# Fitting a minibinder to a barstar family protein

The surface covered by the binder consisted of two helical stretches and the loop between them, on a barstar family protein from Acinetobacter. Leucines and aromatic rings lay among polar and charged side chains on the helices, while the loop carried an arginine, a proline and an aspartate. The 74-residue minibinder faced this surface with four strands.

Target sequence: MNESNKLPEQILTIDGARINDIAGFYAEINRVFMSQEDWQLGISLDALDDMLYGGYGAAQGNAPVRLRWLNAEHSRSRLDIAATHAHYLEKLSRPDTFSYQHWLGKFHALEVGQGPTYFEQICQVIAGHPRFTLELA

Starting binder sequence: VITLVQYSIIESEKSINAVFYLRADDGTKALVILNQRDSDEPFEIEVVPFNAELDEDEIEEFRAAGEAELEELL

The two are predicted to dock like this:
């Protein structure tokens, strides 16, 4: 028996109208998930993925979570190709911190139509956690 | 003519690291990456094409465009 089936579903809501760039997405995630913590998530998909395992924040534990993403079309448009390109170019301008080969590969894949936008990458990370049901509204 | 699509530049006390995403009129695209490790060092410049192999003249055209863009920002 799945223990999560016996827990009430928790609803957490992020407002896509507040999300105008990548930093804005993590600001909204921190506002909703990390308000009771004395630290903030870094701006990375790995940090998001780690949080979704339920070790801390508003979604800690094993209860199933419905993540309601209001105004998701606004977020999608702001986290589309242009934002993803800008994200990769910033990494490439920091060669002492970030792997040149890794980020160039991501830029190239996106340019040839083989890579996801940042919005799609967020959705893929959330989809990797069966405990979460992503609702785009 | 080579058009700037997008760029990133990070300046520190000692280093400048810039990346310019550029497009030629024929649709050819490349990154021009310019890194200066210390203020007394020359820039290391790389042209990275995406959708075509570039001959020497095309590489120089992109390189010059990237250098011009950097000069505008500095």
């Amino acid at each position: 028996m799945n223990e999560s089936n016996k827990l009430p579903e928790q609803i957490l809501t992020i407002d896509g109208a507040r999300i105008n760039d990548i930093a804005g997405f993590y600001a909204e995630i921190n506002r909703v998930f990390m308000s009771q913590e004395d630290w903030q998530l870094g701006i990375s998909l790995d940090a998001l993925d780690d949080m979704l395992y339920g070790g801390y924040g508003a979604a800690q534990g094993n209860a199933p979570v419905r993540l309601r993403w209001l105004n998701a079309e606004h977020s999608r448009s702001r986290l589309d190709i242009a934002a993803t390109h800008a994200h990769y170019l910033e990494k490439l301008s920091r060669p002492d911190t970030f792997s040149y080969q890794h980020w160039l590969g991501k830029f190239h894949a996106l340019e040839v139509g083989q890579g996801p936008t940042y919005f799609e990458q967020i959705c893929q990370v959330i989809a990797g956690h069966p405990r979460f049901t992503l609702e785009l509204a | 003519v080579i058009t700037l699509v997008q760029y990133s530049i990070i300046e520190s006390e000692k280093s400048i690291n810039a990346v310019f995403y550029l497009r030629a009129d024929d649709g050819t695209k490349a990154l021009v990456i310019l890194n200066q490790r210390d203020s007394d060092e020359p820039f290391e410049i790389e042209v990275v094409p995406f959708n075509a192999e570039l001959d020497e003249d095309e590489i120089e055209e992109f390189r010059a465009a990237g250098e011009a863009e950097l000069e505008e920002l500095l």

However plausible, the structures and binding effects described here were computed, not measured. A script chose the replacements, and each step was built on and compared with the current lead, the best design up to that point. All replacements were in the binder.

## 1. V to G at position 1

Replacing V with G at position 1 was predicted to be harmless. Neither residue made lasting contact with the target from this end of the chain, and the starting design remained the lead.

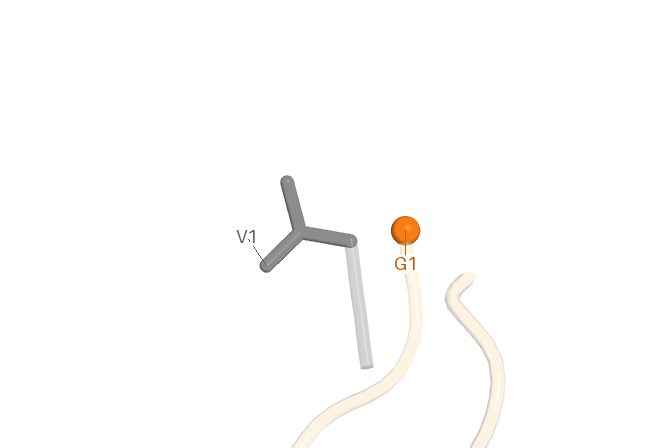
V to G at position 1, with the old side chain gray and the new one orange; target residues, blue in these close-ups, were too distant to be drawn here. Each close-up shows one of several predicted models, with close polar atoms joined by dashes; the description keeps to bonds found in a majority of the models.

## 2. Q to A at position 6

With Q to A at position 6, the design ranked lower. On the first strand, the glutamine had rested against target A86 and L89, whereas alanine only grazed L89. A methyl group was probably too short to cover this part of the helix.

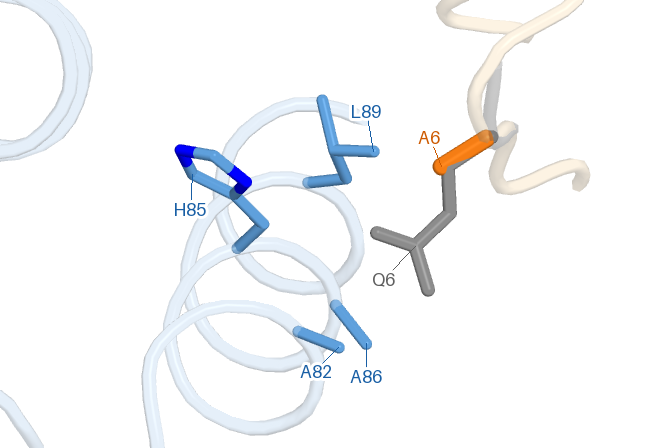
Q to A at position 6, beside target A82, H85, A86 and L89.

## 3. Y to L at position 21

Y to L at position 21 was computed to be unfavorable. The tyrosine, on the second strand, had both lain against target F107 and formed a hydrogen bond to target E111. Leucine kept the nonpolar contact but had no hydroxyl to offer the carboxylate, which may explain the decline.

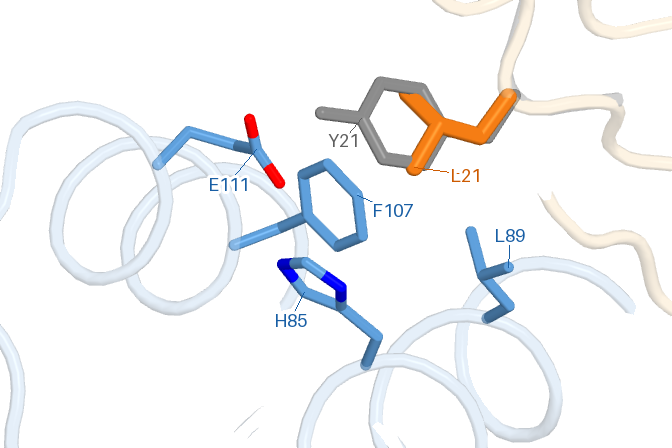
Y to L at position 21, with target H85, L89, F107 and E111.

## 4. F to R at position 50

F to R at position 50 sharply decreased predicted affinity. From a binder loop, the phenylalanine had pressed against target F107, H108 and E111. No reliable bound arrangement emerged with arginine, so new contacts could not be assigned. The site plausibly needed a nonpolar group, despite the nearby glutamate.

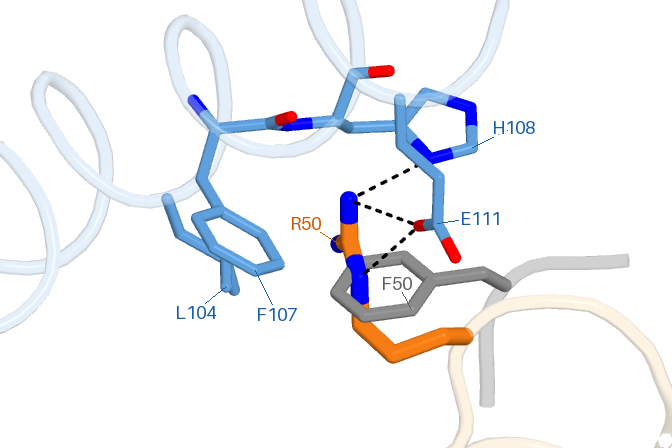
F to R at position 50, with target L104, F107, H108 and E111.

## 5. N to R at position 35

N to R at position 35 left the ranking essentially unchanged. The asparagine, on the third strand, had just brushed target P95. Arginine settled against that proline and formed a salt bridge with target D96. The cost of desolvating and ordering a long charged side chain may have offset these gains. The replacement was not kept.

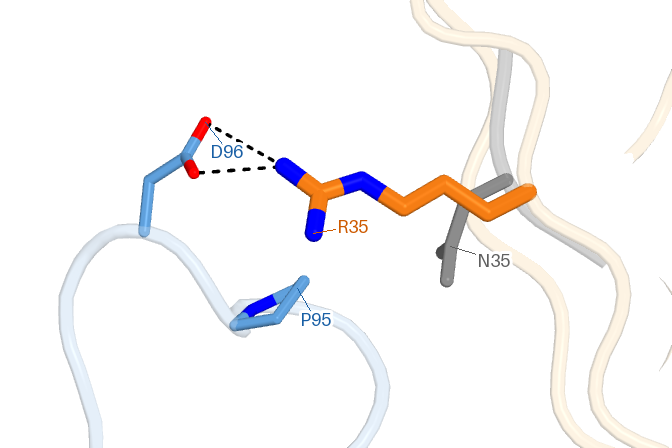
N to R at position 35, near target P95 and D96.

## 6. Y to K at position 21

Y to K at position 21 was predicted to be very harmful. Lysine still met target F107 and exchanged the hydrogen bond to target E111 for a salt bridge, while binder S8 gained a backbone hydrogen bond to target S93. These contacts did not explain so large a loss. Possibly a flexible, charged chain was a poor substitute for a broad, rigid ring.

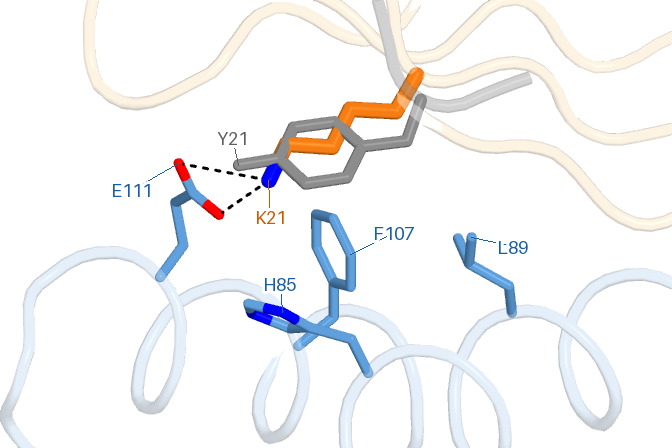
Y to K at position 21, among target H85, L89, F107 and E111.

## 7. Y to K at position 21 and F to I at position 50

Together, Y to K at position 21 and F to I at position 50 ranked lower than the current lead, still the starting design. The lysine paired with target E111 but lost the contact with F107. Isoleucine retained target F107 and E111 while giving up H108. The decline was milder than with lysine alone, suggesting that isoleucine was helpful in that background.

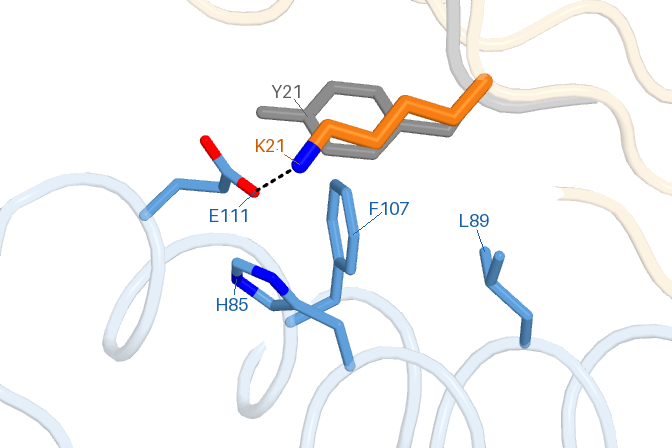
Y to K at position 21, as modelled in this pair, with target H85, L89, F107 and E111.

## 8. I to F at position 33

With I to F at position 33, predicted affinity increased, and this design became the current lead. On the third strand, isoleucine had contacted target Y100, whereas phenylalanine reached both Y100 and L92. The larger ring appeared to span a nonpolar patch shared by the two target helices.

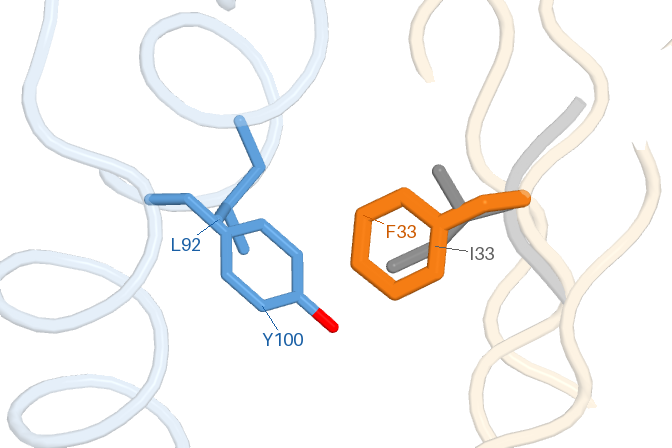
I to F at position 33, beside target L92 and Y100.

## 9. F to L at position 50

F to L at position 50 was computed to be favorable and was carried forward with F33. In the lead from step 8, the phenylalanine had leaned on target F107 and H108. Leucine stayed against F107, and its backbone formed a hydrogen bond to H108. A smaller nonpolar side chain may have let the loop sit better, a reading consistent with the isoleucine and arginine results.

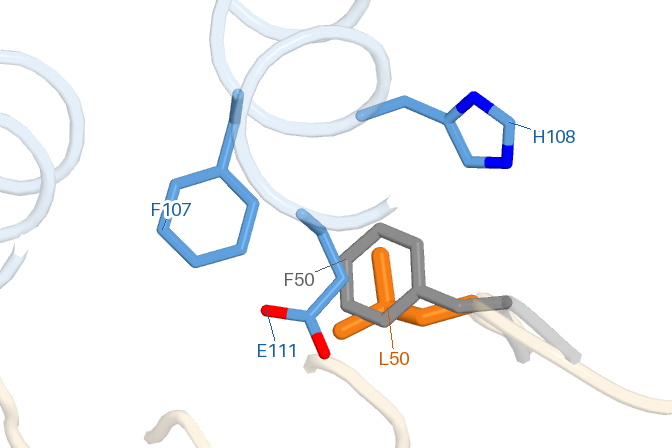
F to L at position 50, with target F107, H108 and E111.

## 10. Q to Y at position 6 and N to W at position 17

The design combining Q to Y at position 6 with N to W at position 17 ranked far lower. In the current lead, binder Q6 donated a hydrogen bond to the backbone of target A82. Tyrosine traded this for packing against A82, H85 and L89. On the second strand, tryptophan kept the asparagine's contact with target P95 but lost S93. Either ring may have been too bulky, but their effects could not be separated.

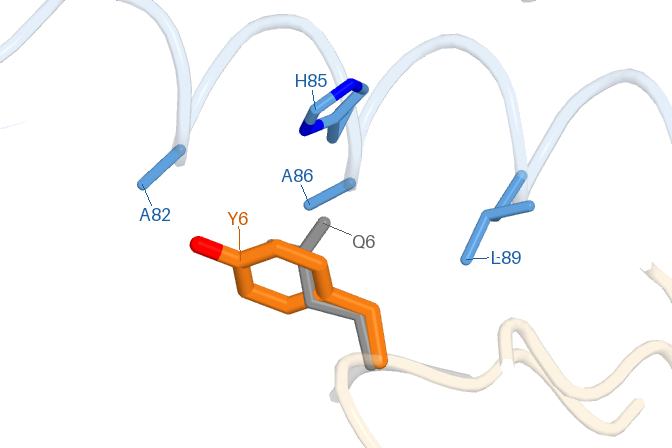
Q to Y at position 6, with target A82, H85, A86 and L89.

## 11. Q to F at position 6 and Y to H at position 21

Q to F at position 6, paired with Y to H at position 21, was computed to be strongly unfavorable. Phenylalanine lay along target A82, H85 and L89 without the glutamine's hydrogen bond. Histidine preserved the tyrosine's contacts, by then including target H85 as well as F107 and E111, and binder L50 gained contact with E111. The parallel with step 10 cast suspicion on large rings at position 6, although neither was tested alone.

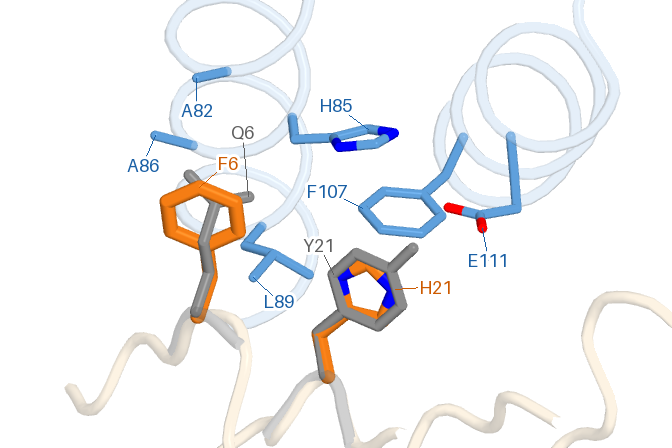
Y to H at position 21 and Q to F at position 6, with target A82, H85, A86, L89, F107 and E111.

## 12. S to E at position 12

S to E at position 12 was computed to be neutral and was not adopted. Neither side chain engaged the target consistently from this loop. A hydrogen bond appeared between binder E46 and target Y100, without evident benefit.

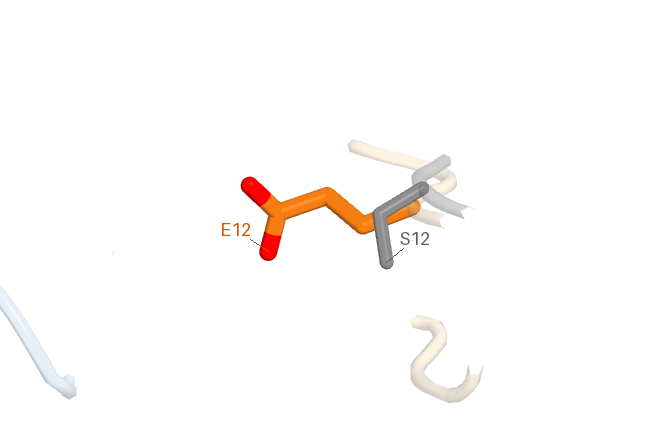
S to E at position 12, with no target residue near enough to draw.

## 13. K to M at position 29 and V to A at position 48

After K to M at position 29 and V to A at position 48, predicted affinity decreased steeply. The third-strand lysine had lain against target E111 and formed a salt bridge with it, while methionine scarcely reached it. The fourth-strand valine had covered target L104, while alanine only skimmed L104 and Y100. New contacts from binder L31 to target L89 and from binder E46 to target Y100 did not compensate. The lost charge, the lost bulk or both could have been responsible.

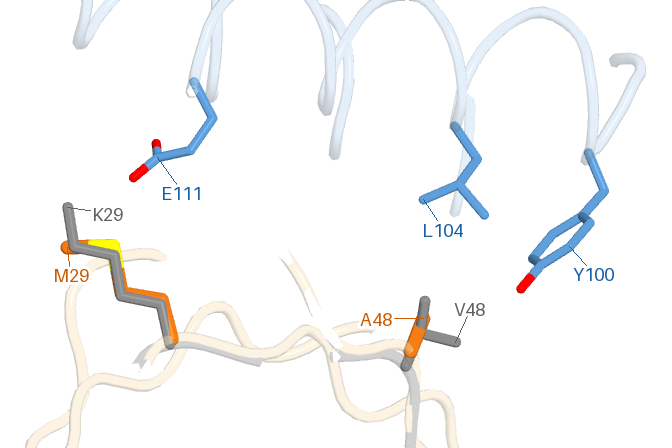
V to A at position 48 and K to M at position 29, with target Y100, L104 and E111.

## 14. N to Q at position 35

N to Q at position 35 hardly altered predicted affinity, and the lead stood. The asparagine had no persistent target contact in this lead, and the longer amide made only a glancing one with target P95. As in step 5, extra reach here seemed to matter little.

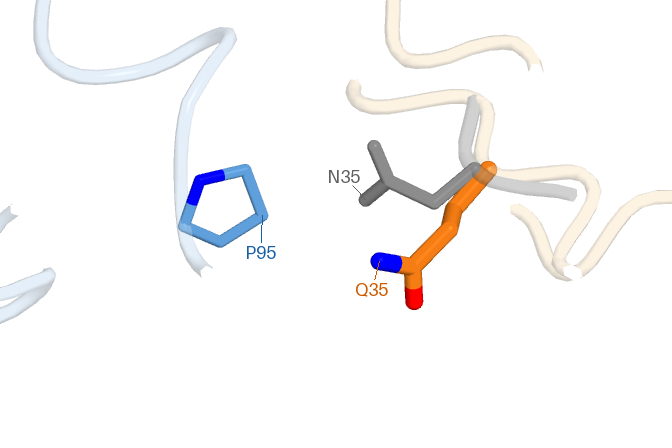
N to Q at position 35, near target P95.

## 15. Q to H at position 6

Q to H at position 6 was predicted to be harmless, though it was not retained. Histidine gave up the hydrogen bond to the backbone of target A82 and rested on A86 and L89. That bond therefore seemed dispensable when a medium-sized side chain covered the helix, as alanine had failed to do.

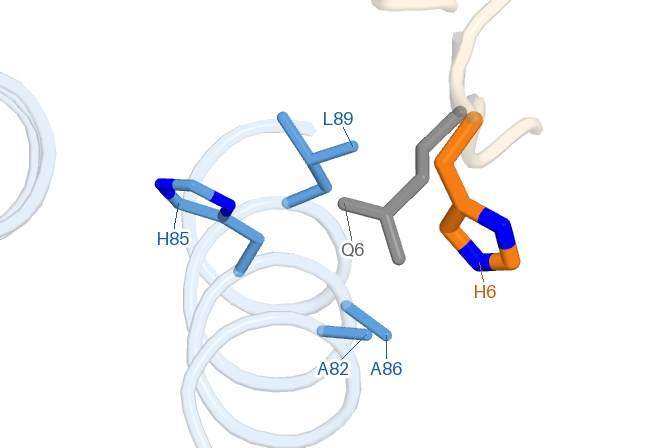
Q to H at position 6, beside target A82, H85, A86 and L89.

## 16. Y to W at position 21

Y to W at position 21 ranked lower than the current lead. Tryptophan kept target H85 and F107 and added L89, which binder Q6 also contacted, but the hydrogen bond to target E111 disappeared. As with leucine, nonpolar contact apparently could not replace the tyrosine's combination of ring and hydroxyl.

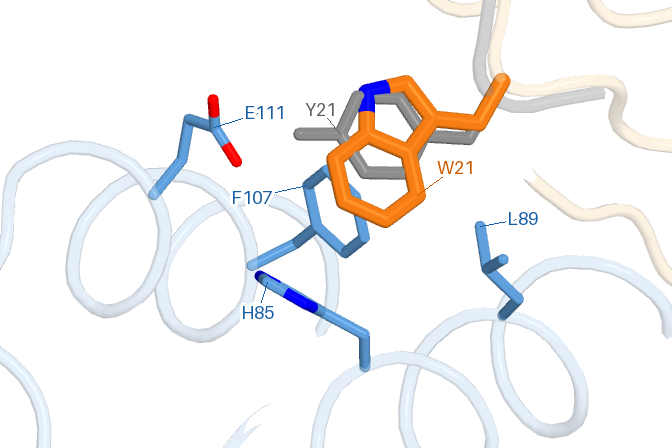
Y to W at position 21, among target H85, L89, F107 and E111.

## 17. Y to K at position 21 and E to A at position 46

Combining Y to K at position 21 with E to A at position 46 was predicted to be severely harmful. Lysine formed a salt bridge with target E111 but lost the ring's contacts with H85 and F107. On the fourth strand, alanine removed a marginal contact with target Y100. Elsewhere, binder Q6 gained target L89 and binder N17 lost target S93. Given step 6, the lysine probably accounted for much of the loss.

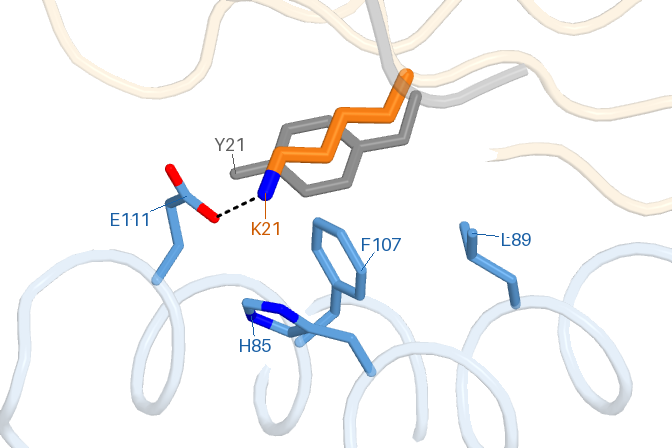
Y to K at position 21, shown with target H85, L89, F107 and E111.

## 18. I to T at position 10 and N to F at position 17

I to T at position 10 and N to F at position 17 were together predicted to be helpful, and both were kept. On the first strand, threonine preserved the isoleucine's contacts with target S93 and R94, and added hydrogen bonds to the backbone and side chain of S93. Phenylalanine lay over target S93 and P95, as the asparagine had. Binder R37 also gained a salt bridge with target D96, and binder E46 a hydrogen bond to target Y100. Both the new polar bonds and a ring against proline could have contributed, and neither replacement was tested separately.

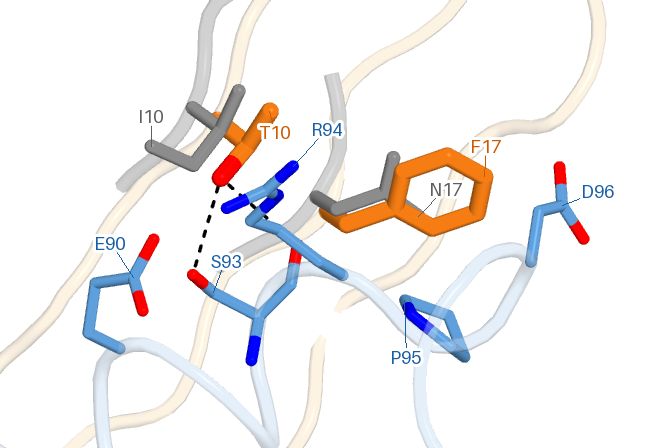
I to T at position 10 and N to F at position 17, with target E90, S93, R94, P95 and D96.

## The resulting design and its interface

The best design was that of step 18, carrying T10, F17, F33 and L50. It ranked far higher than the starting design, and its interface was predicted with confidence.

Final binder sequence: VITLVQYSITESEKSIFAVFYLRADDGTKALVFLNQRDSDEPFEIEVVPLNAELDEDEIEEFRAAGEAELEELL

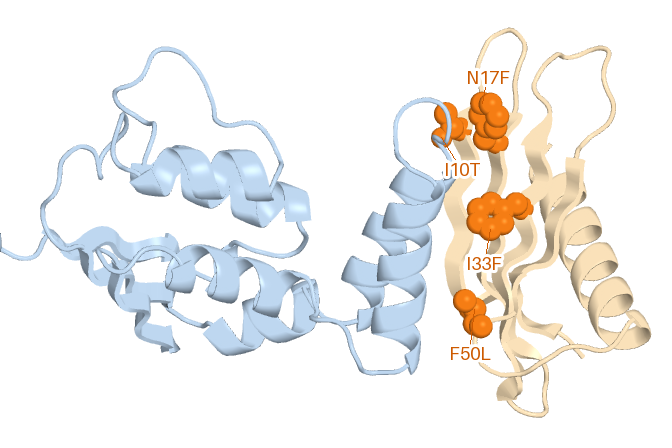
The whole final complex, with the target pale blue, the binder pale orange and the side chains that differed from the start as orange spheres.

The predictions favored a nonpolar center fitted to the two target helices. Phenylalanine at binder position 33 spanned target L92 and Y100, and leucine at position 50 suited target F107. Binder V19, L31 and V48 completed this surface, although none was varied alone. Position 21 did best with tyrosine, which offered a ring to target H85 and F107 and a hydroxyl to target E111, also the partner of binder K29.

Around that center, the predictions favored a medium-sized polar residue, glutamine or histidine, at binder position 6. Near the target loop they favored threonine at position 10 together with phenylalanine at position 17, while binder S8 supplied another hydrogen bond to target S93. Binder positions 1, 12 and 35 were indifferent to the replacements tried.

The choices to avoid, by these predictions, were leucine, tryptophan and especially lysine at position 21, arginine at position 50, alanine at position 6, and the joint loss of charge at position 29 and bulk at position 48. Large rings at position 6 remained suspect. A new salt bridge or a wider contact did not by itself ensure higher predicted affinity.